# Side-chain changes in a minibinder against a gammaproteobacterial glutaredoxin

Target, glutaredoxin from Gammaproteobacteria: MFDSWFNSPKTSVTEVTRTPEEQARVDAATATLALYQYDSCMFCARVRRAIAALKLDIEIRDVMMNRDHYRDLMTFGGSTTVPCLRIGKDDDPARSEWMYESADIVAYLERRFGAGATG

Starting minibinder: QPRWLFDYTLEDLERFLRIMERQRRRLGPAEFLDYLGFVFGHMSEGPSLRELHEDIERNGGPEERRLFERYFPEFAEVLDAQ

Computed backbone of the complex, before any changes:
Amino acid sequence: MFDSWFNSPKTSVTEVTRTPEEQARVDAATATLALYQYDSCMFCARVRRAIAALKLDIEIRDVMMNRDHYRDLMTFGGSTTVPCLRIGKDDDPARSEWMYESADIVAYLERRFGAGATG
Amino acid sequence: QPRWLFDYTLEDLERFLRIMERQRRRLGPAEFLDYLGFVFGHMSEGPSLRELHEDIERNGGPEERRLFERYFPEFAEVLDAQ
Repeated sequence: MFDSWFNSPKTSVTEVTRTPEEQARVDAATATLALYQYDSCMFCARVRRAIAALKLDIEIRDVMMNRDHYRDLMTFGGSTTVPCLRIGKDDDPARSEWMYESADIVAYLERRFGAGATG
Repeated sequence: QPRWLFDYTLEDLERFLRIMERQRRRLGPAEFLDYLGFVFGHMSEGPSLRELHEDIERNGGPEERRLFERYFPEFAEVLDAQ
């Protein structure tokens, strides 16, 4: 039996539908988020899928192709691993929260922006 | 024992393998091994290349194996080189 390896207990992020007003609030809230990642990272892909399903406009920062983004992780995040979500309202990375682990990031995004959430 | 050390879809696996194939063709052998070191060394919860291969062997179906054969046929040789 080789039907699918997607039969794991992993929870899928539910796609959302929003009014234009709700989406505007979400877009304003995501303006201070950034995802540090690179294309070939499969766990980054997991986060990118959640972002798409939740219809979020989050800045994508490639750490393999951009040394400044890599330096941000080392200097402010405390680890050079990806995915990492920078959470902050300001452009001050020293005051931002740096969230690692794809499962934690997905749970955070779903809690904050998922169905029934206010943002 | 958990089925997976990490979470991915078949589409993610195919995208990953296509990128690996492109880099393998573009880079020389030593440069490709350095690239693999970066890729697997900077995933916060990811497997090693060996762990990924073992997971596919243990839990994968014919589609996963076919993708590996298509995009990464020398997989065993790369594992031995690491």

All structures and binding effects described here came from computational prediction, not from laboratory tests.

## Design 1: E64K

The binder's Glu64, in helix 4, had no steady contact with the target. Against the starting design, E64K was predicted to leave binding about unchanged. Lys64 made no lasting contact either, which probably explains why reversing the charge mattered so little. The starting design remained the incumbent.

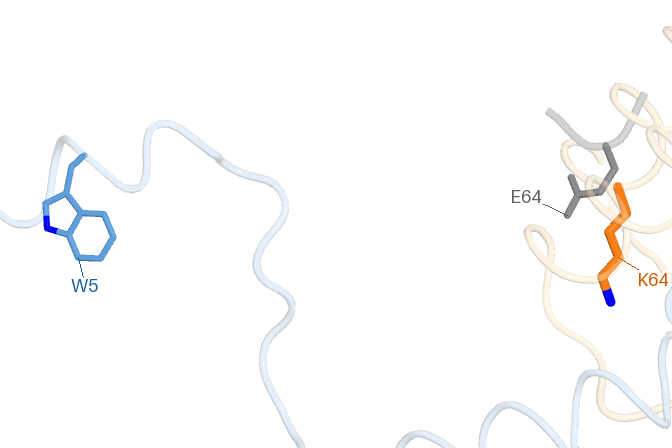
E64K near the target's Trp5, with the old side chain in gray, the new one in orange and target residues in blue. The close-ups each come from a single predicted structure, whose polar contacts are dashed; some don't hold up in repeat predictions, and the text doesn't count them.

## Design 2: I19L

Ile19, in binder helix 1, rested against the target's Ser40. Edited by I19L, the binder was expected to bind less strongly. It could no longer be placed on the target with confidence. Leucine is about as hydrophobic as isoleucine but branches farther from the backbone, so shape may have mattered here. The incumbent kept Ile19.

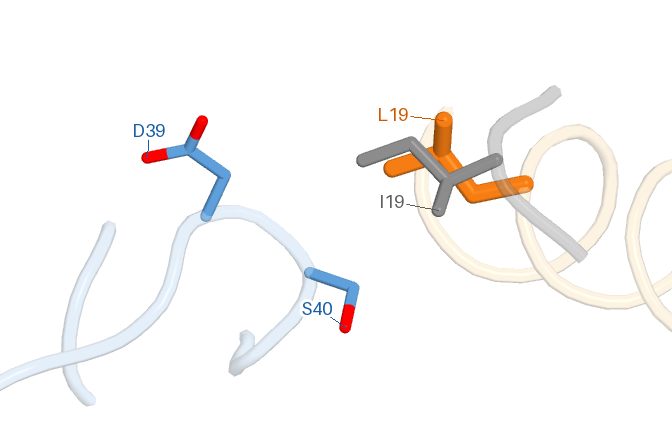
I19L beside the target's Asp39 and Ser40.

## Design 3: D7S

Asp7, in the binder's N-terminal loop, lay against the target's Arg46 and formed a salt bridge with it. With D7S, the modelled binder appeared to bind about as tightly. Ser7 gave up the bridge and touched the target's Phe43 instead. Either the new contact compensated or the bridge was worth little, as is common where water competes for charges. Asp7 stayed.

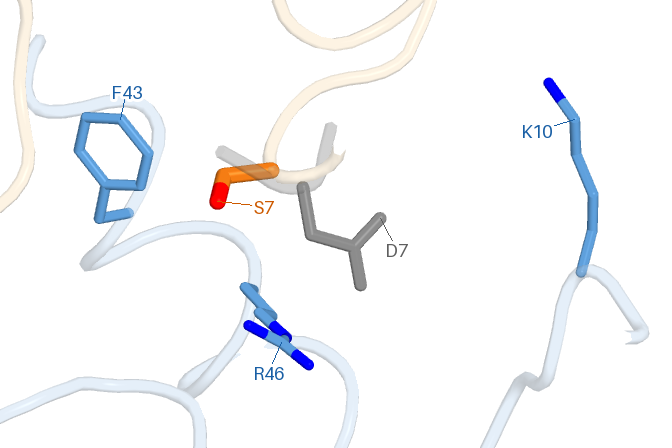
D7S with the target's Lys10, Phe43 and Arg46.

## Design 4: Y8F

Tyr8, next along the binder loop, leaned on the target's Met42. The Y8F variant was predicted to bind more strongly than the incumbent. The pose shifted, Phe8 reached the target's Phe43 and Arg46 as well as Met42, and the binder's Arg15 moved away from the like-charged target Arg48. Removing the hydroxyl probably let the ring settle into a largely nonpolar patch without burying a polar group. This became the incumbent.

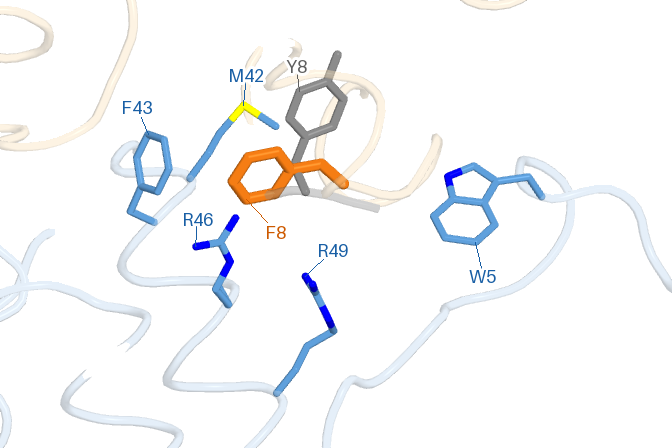
Y8F among the target's Trp5, Met42, Phe43, Arg46 and Arg49.

## Design 5: M43Q/D55A

Met43, in the binder loop after helix 2, touched the target's Cys41 and Phe43, while Asp55 in helix 3 had no regular partner. With M43Q/D55A, predicted binding improved. Gln43 kept only the Cys41 contact, and Ala55 met the target's Trp5. The binder's Trp4, Leu5 and Phe8 also gained contacts with the target's Phe43, Trp5 and Phe6, respectively.

Replacing a carboxylate with a methyl group may have suited the target's aromatic N-terminal helix, but neither mutation was tested alone. Both were carried forward.

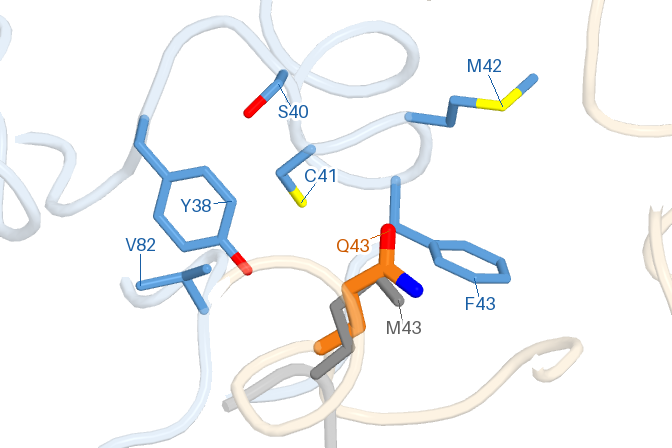
M43Q with the target's Tyr38, Ser40, Cys41, Met42, Phe43 and Val82.

## Design 6: I19K/N59F

The binder's Ile19 now lay against the target's Asp39 and Ser40, and Asn59 in helix 3 only grazed the target's Trp5. Computed binding after I19K/N59F was far weaker. No reliable pose emerged, so contacts could not explain the drop. Losing isoleucine was a plausible contributor given design 2, but the bulky Phe59 could also have interfered. The pair was dropped.

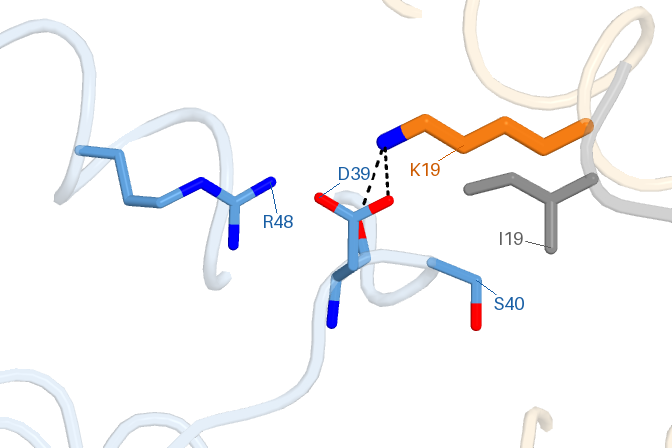
I19K near the target's Asp39, Ser40 and Arg48.

## Design 7: F8D

The binder's Phe8 sat against the target's Phe6, Met42 and Phe43. Against the incumbent, F8D was predicted to make a poorer binder. The pose moved, leaving Asp8 just brushing the target's Arg49. The binder's Asp7 and Thr9 lost their hold on that arginine, and its Arg15 came unfavorably close to it. A short, charged side chain presumably could not replace a ring on this hydrophobic surface. Phe8 was retained.

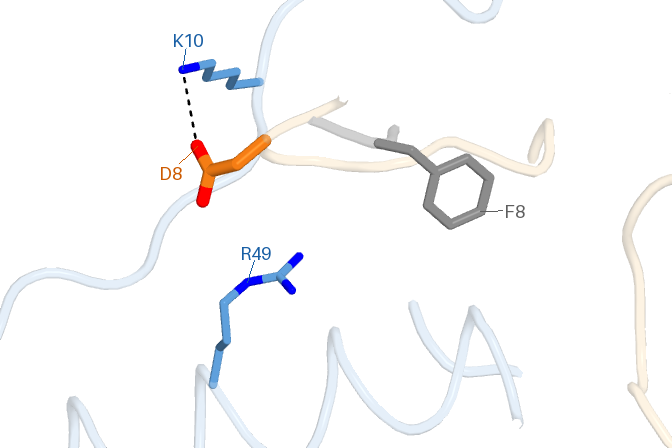
F8D near the target's Lys10 and Arg49, with the old binder laid onto the new pose.

## Design 8: F8I/D12Y

Besides Phe8 on its hydrophobic patch, this design changed the binder's Asp12, a helix 1 residue salt-bridged to the target's Arg49. Carrying F8I/D12Y, the binder was expected to bind far less strongly. Its placement became uncertain. Isoleucine lacks the ring's flat face and tyrosine lacks aspartate's charge, so either loss, or both, could have been responsible. The incumbent stood.

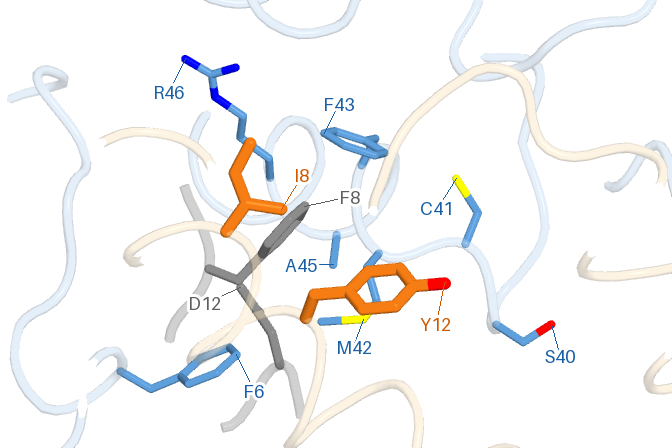
F8I/D12Y laid onto the earlier pose, with target residues including Phe6, Met42, Phe43 and Arg46.

## Design 9: F16L/G60L

Phe16 in binder helix 1 contacted the target's Met42, and Gly60, in the loop after helix 3, lightly touched the target's Trp5. With F16L/G60L, the binder appeared in the prediction to bind far less tightly. There was no trustworthy pose to inspect. Leu16 may have covered the methionine less well, or Leu60 may have strained a turn that needed glycine's flexibility. Neither was kept.

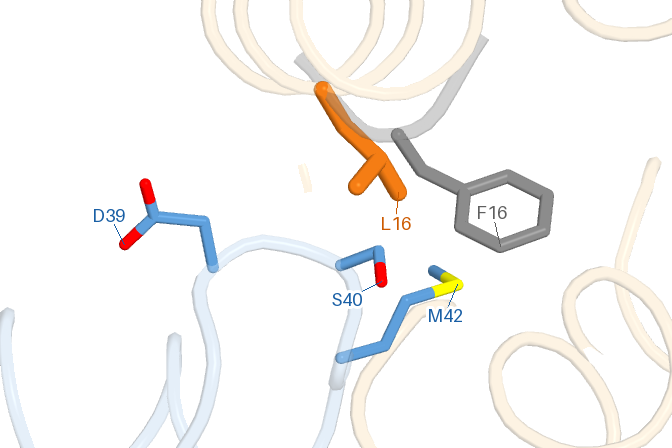
F16L laid onto the earlier pose, beside the target's Asp39, Ser40 and Met42.

## Design 10: S44E

The binder's loop residue Ser44 touched the target's Thr81 and made a backbone-to-backbone hydrogen bond with its Val82. The S44E variant was computed to bind more strongly than the incumbent. Glu44 preserved that bond, lay along the target's Phe43, Pro83, Glu101 and Ser102, and hydrogen-bonded to both the side chain and backbone of Ser102. The binder's His42 and Gln43 gained hydrogen bonds to the target's Thr80 and Tyr38, respectively.

Glutamate's longer reach and these polar contacts apparently outweighed both the nearby negative charge of Glu101 and the loss of packing around the target's Phe6. S44E joined the incumbent.

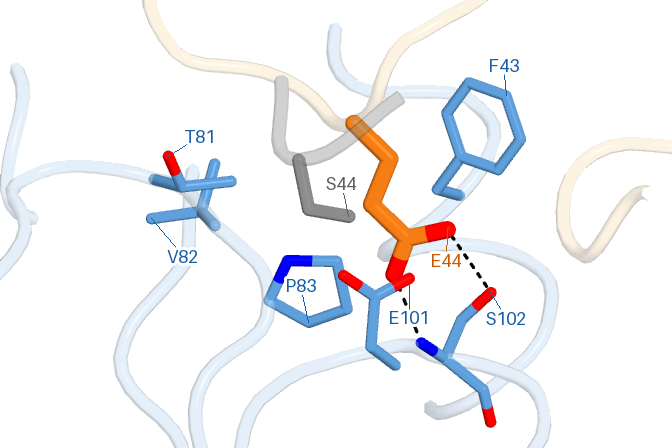
S44E among the target's Phe43, Thr81, Val82, Pro83, Glu101 and Ser102.

## Design 11: H42L/G46E

His42, at the end of binder helix 2, nestled against the target's Tyr38, Tyr70 and Thr80, hydrogen-bonding to Thr80 and, through its backbone, to Val82. Gly46 in the following loop skimmed the target's Phe43. Under H42L/G46E, predicted binding suffered badly, and no dependable pose remained. Leucine cannot reproduce histidine's ring or side-chain hydrogen bonding, though Glu46 might equally have distorted the loop. Both were discarded.

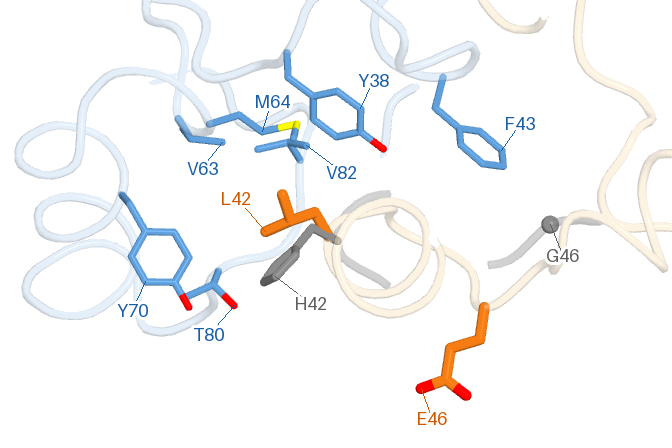
H42L/G46E with target residues including Tyr38, Phe43, Tyr70, Thr80 and Val82.

## Design 12: E31R

Glu31 in binder helix 2 made no persistent target contact. Modelled binding after E31R was about the same. Arg31 also stayed clear of the target, probably leaving its charge to the solvent. The binder's Phe8, Leu13 and Glu64 picked up contacts with the target's Phe6, to no evident benefit. The incumbent was unchanged.

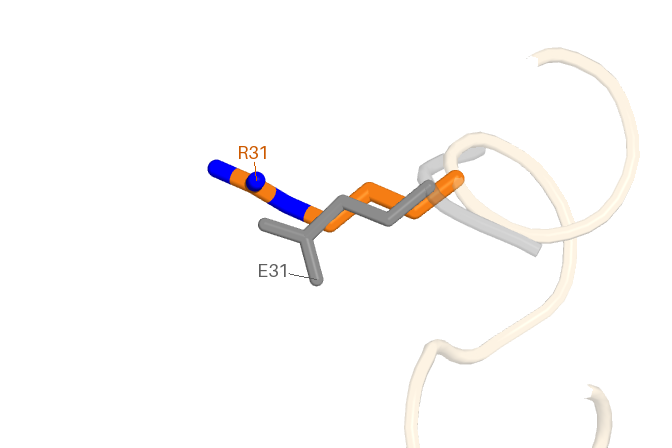
E31R, with no target residue close enough to be drawn.

## Design 13: R66A

Arg66 in binder helix 4 had no stable partner on the target. Against the incumbent, R66A was predicted to leave an essentially equivalent binder. Ala66 found no partner either, and alanine suits a helix, so the long side chain seemed dispensable. The mutation was not adopted.

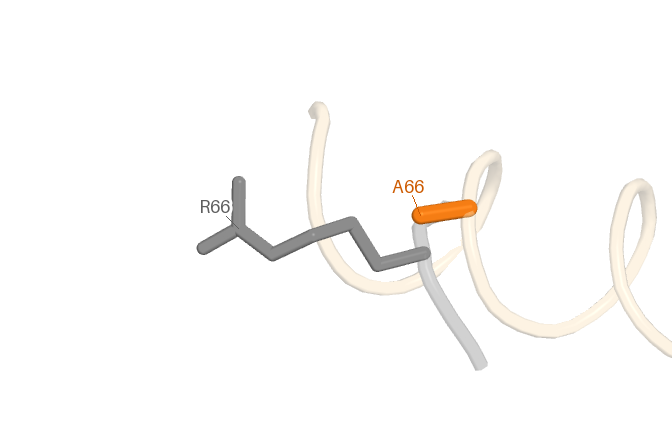
R66A, too far from the target for any of its residues to be drawn.

## Design 14: E45N/L49R

The binder's loop residue Glu45 had only a glancing contact with the target's Phe43, and Leu49 in helix 3 had no consistent one. Edited by E45N/L49R, the binder was expected to bind less strongly. Asn45 and Arg49 in the binder were just as peripheral, so the contacts did not explain the decline. The added net positive charge or altered packing within the binder might have contributed. The incumbent stayed.

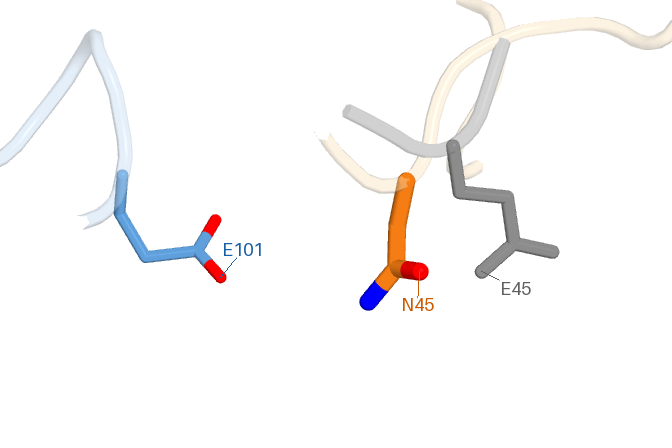
E45N near the target's Glu101.

## Design 15: E44P/E51D

The binder's Glu44 hydrogen-bonded to the target's Val82 and Ser102, whereas Glu51 in helix 3 scarcely reached the target's Phe2. With E44P/E51D, the modelled binder appeared to bind far less tightly. It had no convincing pose. Proline lacks both a backbone NH and a carboxylate, making it the likelier cause, although aspartate is also a poorer helix former than glutamate. Neither change was carried forward.

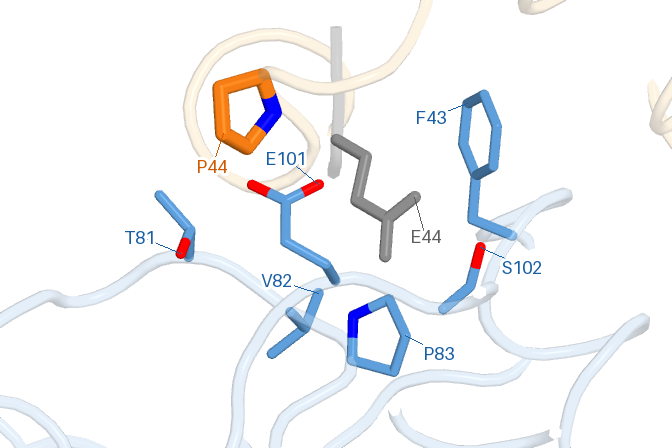
E44P with the target's Phe43, Thr81, Val82, Pro83, Glu101 and Ser102.

## Design 16: N59R

The binder's Asn59 now rested on the target's Asp3. The N59R variant was predicted to bind about as strongly as the incumbent. Arg59 hardly touched Asp3 and formed no salt bridge, suggesting that a nearby opposite charge was not enough without suitable geometry. Asn59 remained.

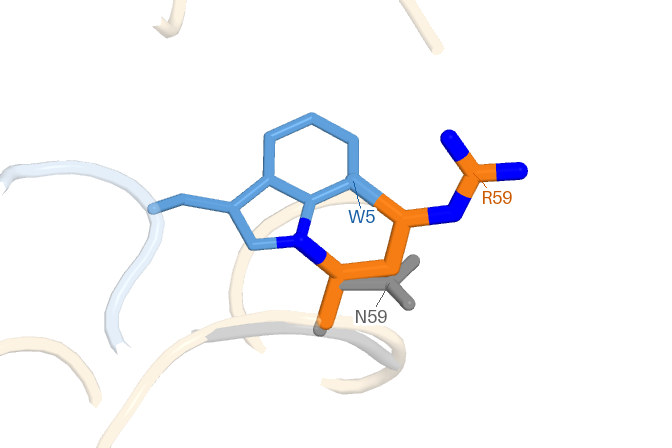
N59R near the target's Trp5, with the old binder laid onto the new pose.

## Design 17: F16V/I19K

In binder helix 1, Phe16 covered the target's Met42 and Ile19 contacted its Asp39 and Ser40. With F16V/I19K, computed binding suffered. Val16 touched Ser40 and Met42, and Lys19 formed a salt bridge with Asp39. However, the binder's Arg15 lost its own bridge to Asp39, so one pairing simply replaced another.

A new bridge between the binder's Arg3 and the target's Glu101 did not rescue the design. Reduced hydrophobic packing at position 16, 19 or both was a plausible cause. The incumbent held.

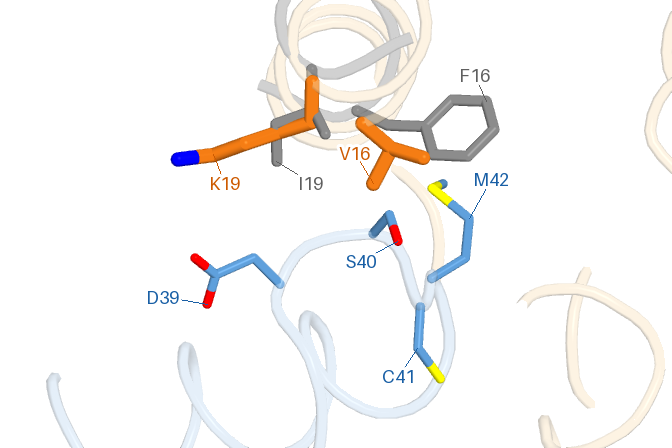
F16V/I19K beside the target's Asp39, Ser40, Cys41 and Met42.

## Design 18: D7L

The binder's Asp7 hydrogen-bonded to the target's Thr11, salt-bridged to its Arg46 and made a backbone hydrogen bond to its Arg49. Predicted binding after D7L was about the same. Leu7 kept the backbone bond and lay against the target's Phe43 and Arg46, while the binder's Leu10 and Leu13 gained contacts with the target's Phe6. As with serine, the carboxylate seemed replaceable, perhaps because new packing offset its loss. D7L was not kept.

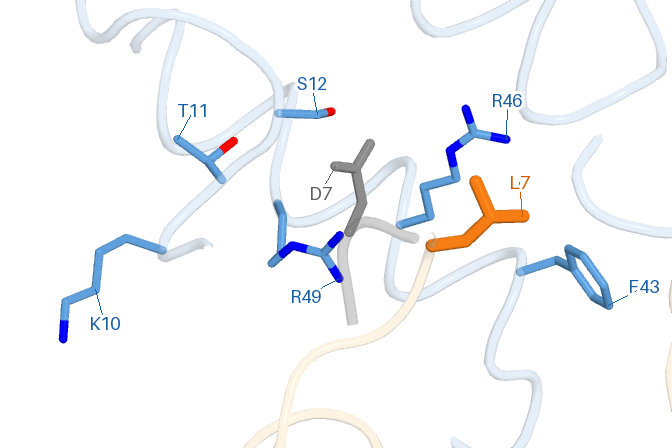
D7L with target residues including Thr11, Phe43, Arg46 and Arg49.

## What this target wants from a binder

The best design overall was design 10, carrying Y8F/M43Q/S44E/D55A. It was predicted to bind far better than the start, with a confidently modelled interface.

Final sequence: QPRWLFDFTLEDLERFLRIMERQRRRLGPAEFLDYLGFVFGHQEEGPSLRELHEAIERNGGPEERRLFERYFPEFAEVLDAQ

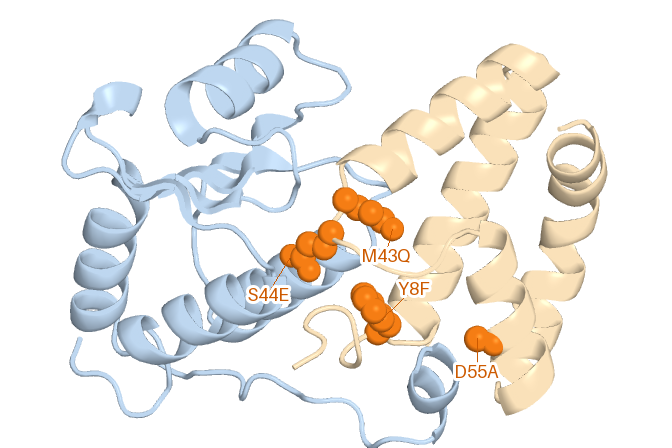
The final complex, with the target in pale blue, the binder in pale orange and the side chains that differ from the start as orange spheres.

The clearest preferences in the predictions were phenylalanine at binder position 8, on the target's Met42 and Phe43, and glutamate at 44, reaching the target's Ser102 while keeping the backbone bond to Val82. They also favored isoleucine at 19, against the target's Asp39 and Ser40. Gln43 and the small, nonpolar Ala55, which ended up against the target's Phe2, were supported only as a pair.

With less certainty, since these were changed only alongside other mutations, the predictions favored keeping an acid at 12 for the target's Arg49, an aromatic ring at 16 for its Met42, and histidine at 42 for its Tyr38, Tyr70 and Thr80. The binder's Tyr35, Phe38 and Val39 covered the target surface around Tyr38, Ser40 and Met64 but were never varied.

The predictions argued against aspartate at 8, leucine at 19 and, probably, lysine at 19 and proline at 44. Position 7 tolerated serine or leucine, and charge changes at 31, 59, 64 and 66 brought no predicted gain.